# An antibody Fv against an HTH cro/C1-type domain

On the HTH cro/C1-type domain-containing protein, this antibody Fv covers two helices, the short loop between them, and a neighboring patch from later in the chain. The surface mixes charged and polar side chains with a few hydrophobic ones.

Target: MNANQVRQYRQIKGWSQQELAQRIEVARQTINLIENNRYNPTLLLCIKLAHALDTDLNSLFWQGNEHEQITE

Starting Fv: VH: QVQLQQSGPRLVRPSQTLSLTCAISGDSGNSFDRPRSWIRQSPSRGLEWLGRTYYVGGWKNYYAVSVKSRITVNPDTSRNQFTLQLNSVTPEDTALYYCARTVVSDEDDKLEYYWGQGTLVTVSS VL: QSALTQPASVSGSPGQSITISCTGTSSEVGRYILTSWYQQHPDKAPKVLLYDNSERASGVSSRFSGSKSGNTASLTISGLQAEDQADYHCSSTDFNDLKVFGGGTKLTVL

In silico complex, binder last:
Amino acid sequence: MNANQVRQYRQIKGWSQQELAQRIEVARQTINLIENNRYNPTLLLCIKLAHALDTDLNSLFWQGNEHEQITE
Amino acid sequence: QVQLQQSGPRLVRPSQTLSLTCAISGDSGNSFDRPRSWIRQSPSRGLEWLGRTYYVGGWKNYYAVSVKSRITVNPDTSRNQFTLQLNSVTPEDTALYYCARTVVSDEDDKLEYYWGQGTLVTVSS
Amino acid sequence: QSALTQPASVSGSPGQSITISCTGTSSEVGRYILTSWYQQHPDKAPKVLLYDNSERASGVSSRFSGSKSGNTASLTISGLQAEDQADYHCSSTDFNDLKVFGGGTKLTVL
């Protein structure tokens, strides 16, 4: 699974994993797995994450991974 | 240790603008993007959350419906401060005003809450 | 208007347990809305006790516990001590990121 920025954006919001999980209607463990790159979220879940975290899909999922893959 | 120190005038005339400043010390400048809030307390209404600001590729502001038309929260990252500006005040805005800050701990992911000392602001002629 | 309803006062004797309720609508205290609890001694700023319904903040005694059922959150204080005499406030943040407080509960330890 690719790295993502979900933890960073959640911390900027000042939210616990539980708070983020409740807002997008998943278990806290699902957020933990996503943040640790152990779960591949569906597109719908990625969209919910972006909206809840006041950001976009590129910021959460693409730019971090693309930058790392390009430089390696 | 993180401390929030408030300053600003304690008496404001009706129809004027209430302006308070909250300075954050004992913390790195790297935390300037974490949420900063204003809360007030009065005997008649208890605690009342007013608004929050934080930085996420741009400043995001959330304001209570009751004050949304009159409130602005302005960050000043160069001085690690943020201000409350409340326009067109009335005696109903007389309250003890607090600033506050929320941080997620990197070590255990727990929430940490920091409050200023409070500033009693009286709105009267 | 305050959206969260708390009893105005509660009393108990040292060593007893008491519970303070916090009731709102489903959008305020419902299944997916997380609540926090604050303790406030006279002339002091509020101090967070619990967040996420039941998570204790750092340094908070295990005598403080939280729960939620339906649209009611509850703070339970076991083994009451004189120092527990204070005002207690609940709060929640709705899905529009707007925060609300309850009206507060004055706890008297007799």

Every structure and binding outcome here comes from prediction rather than measurement. Binder residues are marked heavy or light, and numbering is sequential along each chain. Each round mutates the parent, the best design so far.

## Round 1

Is there any binding benefit from heavy P35A + light F95R? Neither benefit nor harm is predicted, so the parent stays. Heavy Pro35 rests against target Lys13 and Gly14; alanine keeps Lys13 and forms a backbone hydrogen bond with Ile12. Light residue 95 trades packing on target Arg23 for a backbone hydrogen bond to it. The gains and losses may cancel.

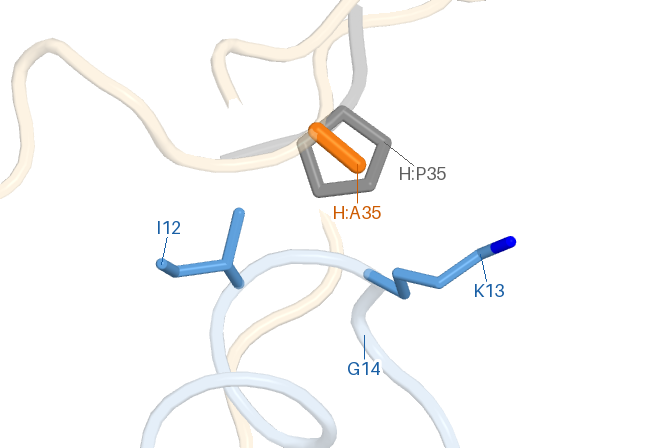
Heavy P35A beside target Ile12, Lys13 and Gly14, with the old side chain gray, the new one orange and target residues blue. Here and below, any dashes link polar atoms that lie close in one sampled model; only those that persist from model to model count as bonds in the text.

## Round 2

If we introduce heavy P35L+V56F, does binding go down? Yes, predicted binding drops sharply. In the parent, heavy Pro35 meets target Lys13 and Gly14, and heavy Val56 meets target Tyr9 and Asp54. The variant cannot be placed reliably, so crowding by the larger side chains is only a guess.

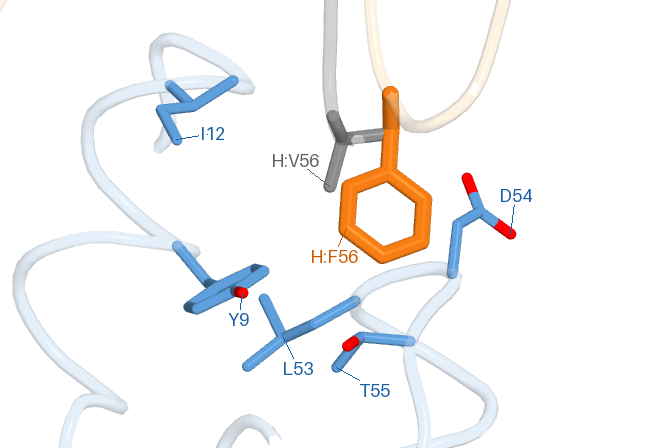
Heavy V56F near target Tyr9, Ile12 and Asp54.

## Round 3

Does light E28D+F95S make this a weaker binder? No, it is predicted to be stronger, and becomes the parent. Light residue 28, in CDR-L1, has no lasting target contact in either form. In CDR-L3, Ser95 replaces ring packing on target Arg23 with a backbone hydrogen bond, and light Asp97 now packs against that arginine. Removing the ring may let the loop settle closer, though neither mutation is tested alone.

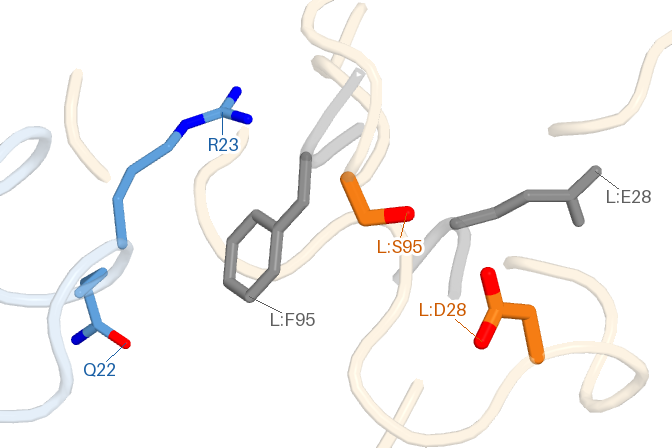
Light E28D+F95S with target Gln22 and Arg23.

## Round 4

Does heavy Y54E + light T93D retain less affinity than the parent? Yes, it is expected to retain far less. Heavy Tyr54, in CDR-H2, lies across target Ile12, Lys13 and Asp54, hydrogen-bonding to the last. Glutamate forms a salt bridge with Lys13 but brings negative charge beside Asp54. Light Asp93 likewise bridges to target Arg23 while approaching Glu19, both of which threonine only grazed. Repulsion and lost contacts probably outweigh the new bridges.

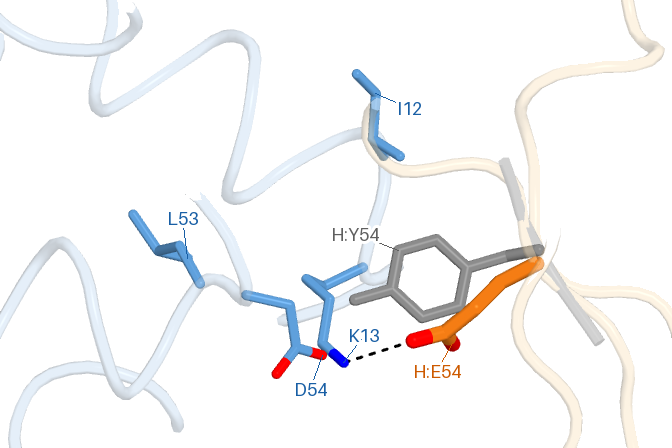
Heavy Y54E beside target Ile12, Lys13 and Asp54.

## Round 5

Which binds more strongly, heavy V104Y + light S95G or the parent? The parent does, by a wide predicted margin. Heavy Val104, in CDR-H3, sits on target Gln11 and Gly14, and tyrosine extends this to Trp15 and Ser16. Light Gly95, however, loses the backbone bond to target Arg23. Glycine may loosen CDR-L3, or the tyrosine may fit poorly despite touching more.

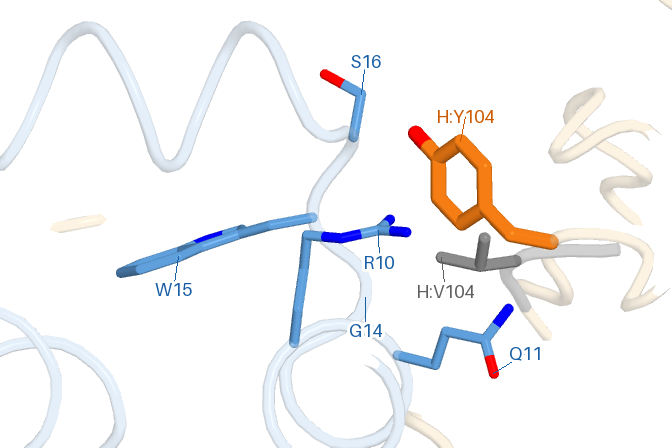
Heavy V104Y against target Gln11, Gly14, Trp15 and Ser16.

## Round 6

Plainly, does heavy D33I+T102N help or harm? It harms predicted binding. Heavy residue 33 packs against target Ile12 either way, while heavy Asn102 turns a glancing contact with target Gly14 into a hydrogen bond to its backbone. Heavy Val56 loses touch with target Asp54, but the contacts do not clearly explain the decline.

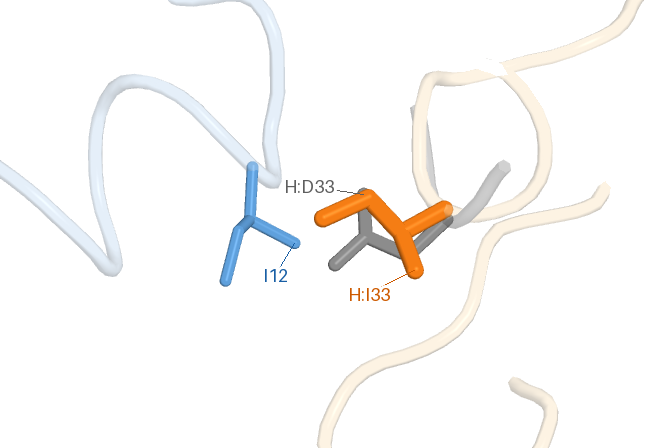
Heavy D33I next to target Ile12.

## Round 7

Does heavy F32T+D106P bring any binding benefit? Yes, a predicted benefit, and this variant becomes the parent. Heavy residue 32, in CDR-H1, holds no steady contact before or after, and heavy Pro106 only brushes target Gln11, as aspartate did. Heavy Val104 gains packing on target Trp15, while heavy Asp109 loses a salt bridge to target Arg7. The contacts explain little; proline may stiffen CDR-H3, or threonine may reshape CDR-H1.

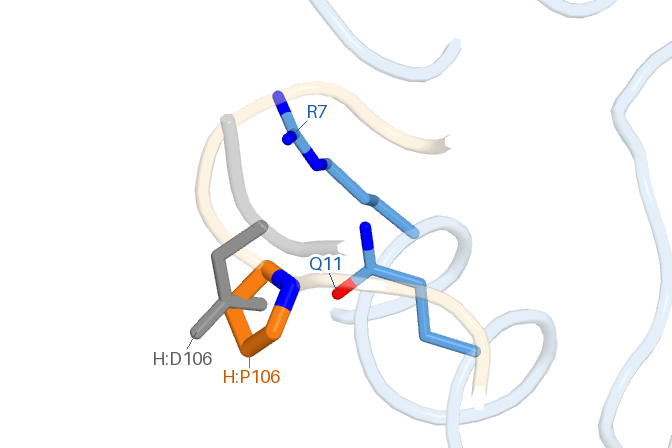
Heavy D106P near target Arg7 and Gln11.

## Round 8

With heavy R34L+V104N, does binding go down? Yes, it falls steeply in the prediction. Heavy Arg34 leans on target Ile12, whereas leucine just grazes Gln11. Heavy Val104 covers target Gln11, Gly14 and Trp15, whereas the polar asparagine finds no stable partner. Either loss of packing could be responsible.

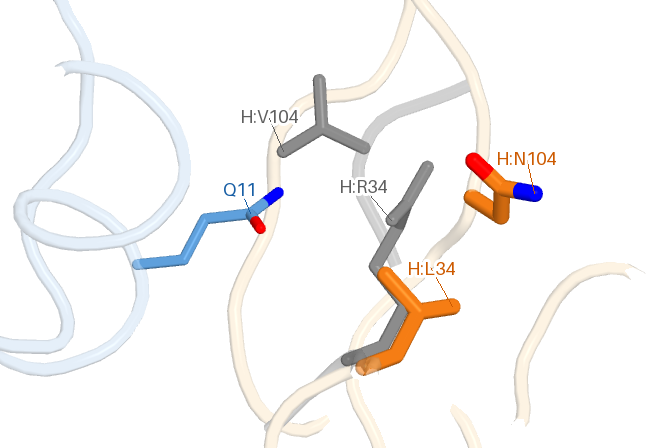
Heavy R34L+V104N near target Gln11, with the parent laid onto the new pose.

## Round 9

Does heavy Y54V+T102Q make the Fv a weaker binder? Yes, it is predicted to be much weaker. Heavy Val54 keeps target Ile12 but loses the tyrosine's contacts with Lys13 and Asp54, presumably for lack of reach. Heavy Gln102 gains a hydrogen bond to the backbone of target Gly14, but light Thr93 loses its bonds to target Glu19 and Arg23.

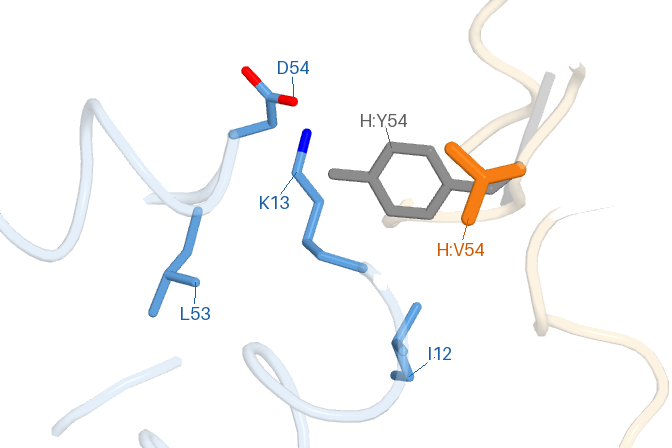
Heavy Y54V beside target Ile12, Lys13 and Asp54.

## Round 10

Does heavy Y54F + light L34N retain less affinity than the parent? Yes, its computed affinity is far lower. Phenylalanine still packs against target Ile12 and Lys13 but lacks the hydroxyl that bonds to Asp54. Light Leu34, in CDR-L1, lies on target Gln18, Glu19 and Gln22; asparagine instead hydrogen-bonds to the last two. The whole pose shifts, and this round alone cannot assign the cause.

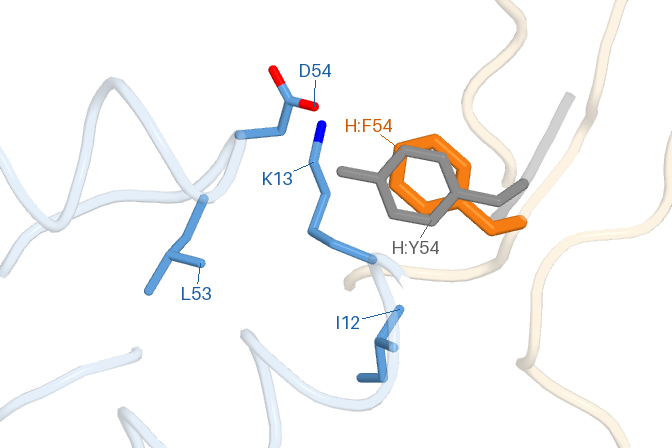
Heavy Y54F beside target Ile12, Lys13 and Asp54.

## Round 11

How does light L34N+T93N rank against the parent? They look equivalent in predicted binding, so the parent stays. Light Asn34 exchanges leucine's packing for a hydrogen bond to target Glu19, and light Asn93 gives up threonine's bonds to target Glu19 and Arg23. This tolerance suggests that the missing tyrosine hydroxyl was the larger problem in round 10.

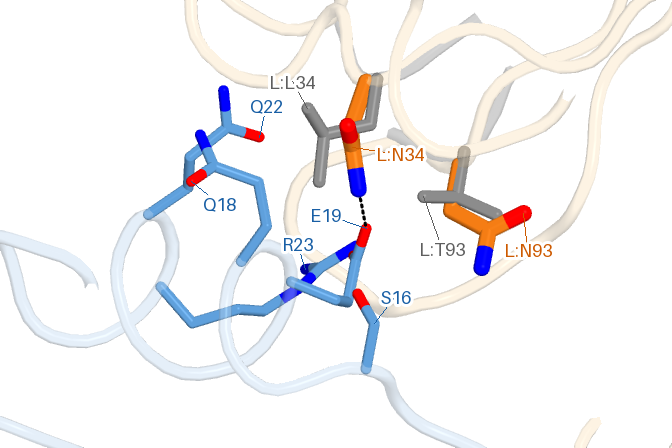
Light L34N+T93N with target Gln18, Glu19, Gln22 and Arg23.

## Round 12

Does heavy D109Y + light D97N help or harm? It harms modelled binding badly, leaving no dependable pose. In the parent, heavy Asp109 forms a salt bridge with target Arg10 and a hydrogen bond with Gln11. Light Asp97 bridges to target Arg23 and packs against Trp15. Both replacements are uncharged, so the loss of arginine pairing is a likely cause.

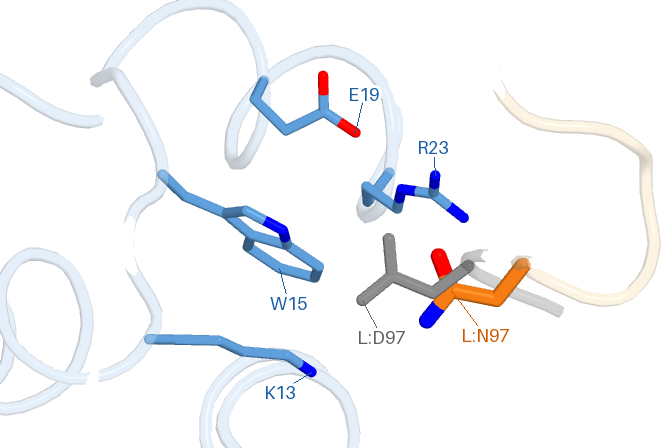
Light D97N, laid onto the parent's pose, near target Trp15, Glu19 and Arg23.

## Round 13

Is there any benefit from heavy R34L + light D97Y? None: the pair is a major predicted liability, and no convincing complex emerges. Heavy Arg34 had packed against target Ile12, and tyrosine cannot reproduce light Asp97's salt bridge to target Arg23. Heavy R34L also featured in round 8, so both mutations remain suspect.

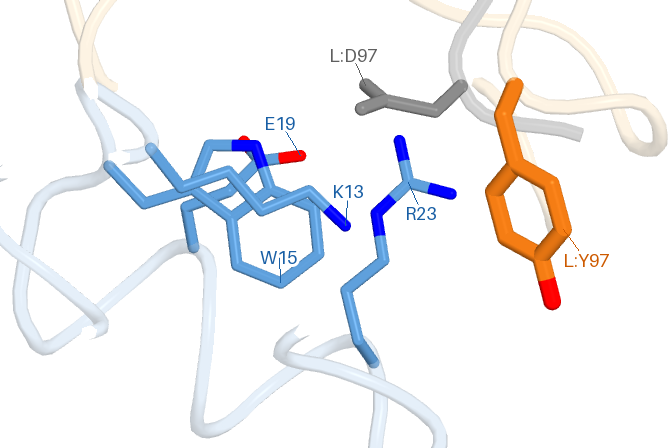
Light D97Y, laid onto the parent's pose, near target Trp15, Glu19 and Arg23.

## Round 14

If we introduce light D52G+T93N, does binding go down? Yes, a large drop is predicted. Light Asp52, in CDR-L2, hydrogen-bonds to target Ser16 despite sitting near Glu19; glycine merely brushes Gln18. Light Asn93 again loses threonine's bonds, and the CDR-L3 backbone lets go of target Arg23. Because T93N was tolerated in round 11, D52G is the likelier cause.

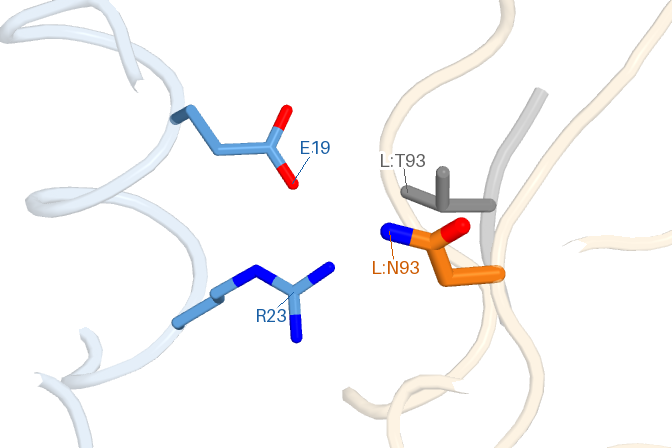
Light T93N beside target Glu19 and Arg23.

## Round 15

Does heavy P106N + light R31K make a weaker binder? No, predicted binding is about unchanged, and the parent is kept. Heavy residue 106 goes from skimming target Gln11 to a backbone hydrogen bond with Arg7, while light residue 31 has no steady contact either way. Proline therefore seems dispensable, which weakens the stiffening idea from round 7.

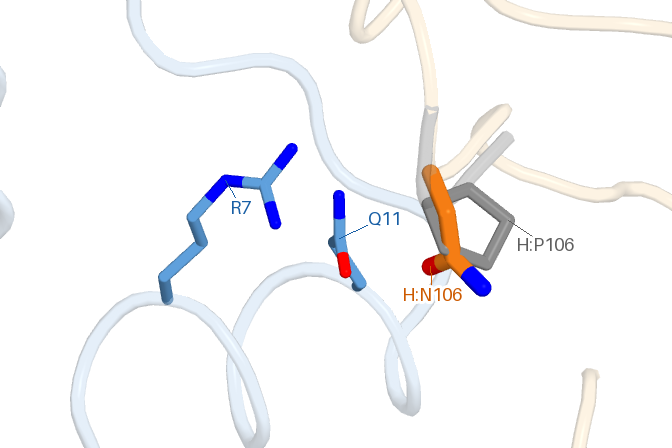
Heavy P106N near target Arg7 and Gln11.

## Round 16

Does heavy L111N + light D97Q retain less affinity than the parent? Yes, far less is predicted, and its placement is uncertain. Heavy Leu111, in CDR-H3, had rested against target Ser16. Asparagine may not preserve that packing, and glutamine lacks the charge that light Asp97 offers target Arg23.

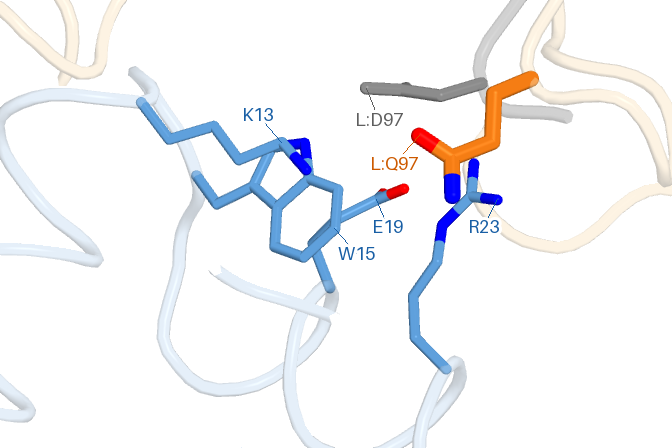
Light D97Q, laid onto the parent's pose, near target Trp15, Glu19 and Arg23.

## Round 17

Which binds more strongly, heavy P35A+D109G or the parent? The parent is predicted to be far stronger, and the variant finds no reliable pose. Heavy Pro35 had touched target Lys13, but alanine was tolerated there in round 1. Suspicion thus falls on D109G, which removes the side chain engaging target Arg10 and Gln11.

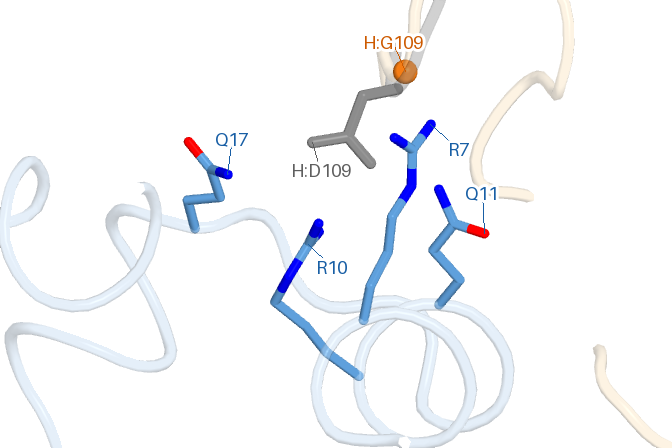
Heavy D109G, laid onto the parent's pose, near target Arg7, Arg10 and Gln11.

## Round 18

Plainly, does heavy T102H + light D97I help or harm? It harms predicted binding. Heavy His102 packs against target Gly14 and bonds to its backbone, where threonine hardly reached. Light Ile97 keeps target Trp15 but loses Arg23, suggesting that hydrophobic contact does not replace the salt bridge.

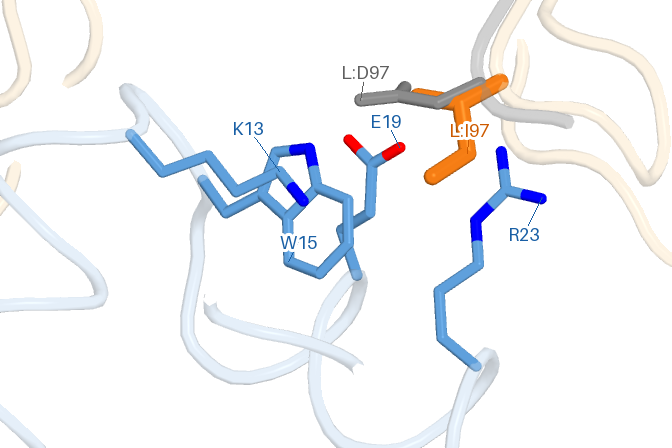
Light D97I near target Trp15, Glu19 and Arg23.

## The resulting design

The best design comes from round 7 and carries light E28D+F95S and heavy F32T+D106P. It is predicted to bind far better than the starting Fv, with moderate confidence in its interface.

Final Fv: VH: QVQLQQSGPRLVRPSQTLSLTCAISGDSGNSTDRPRSWIRQSPSRGLEWLGRTYYVGGWKNYYAVSVKSRITVNPDTSRNQFTLQLNSVTPEDTALYYCARTVVSPEDDKLEYYWGQGTLVTVSS VL: QSALTQPASVSGSPGQSITISCTGTSSDVGRYILTSWYQQHPDKAPKVLLYDNSERASGVSSRFSGSKSGNTASLTISGLQAEDQADYHCSSTDSNDLKVFGGGTKLTVL

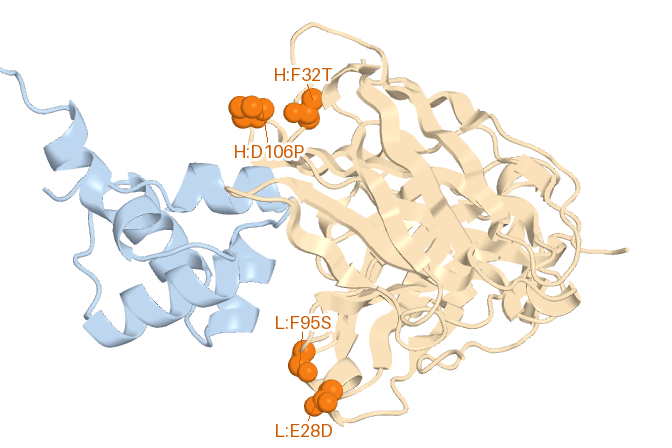
The final complex, with the target pale blue, the binder pale orange and side chains changed from the start as orange spheres.

## What this target wants

The predictions favor aspartates at heavy 109 and light 97, facing target Arg10 and Arg23, and a tyrosine at heavy 54 that spans target Ile12 and Lys13 while bonding to Asp54. They also favor keeping compact heavy Val104 over the target's loop and light Asp52 at target Ser16, and perhaps heavy Arg34 and Leu111 for packing. At light 95, serine accompanies a backbone hold on target Arg23. Since every mutation came paired, these assignments are inferences.

Heavy 106 and light 31, 34 and 93 appear to allow some substitutions. The predictions disfavor neutralizing the arginine-facing aspartates, adding acids beside target Asp54 or Glu19, and placing glycine at contact positions. Extra contacts are no guarantee: every replacement at heavy 102 gains a hydrogen bond, yet each belongs to a variant predicted to bind more weakly.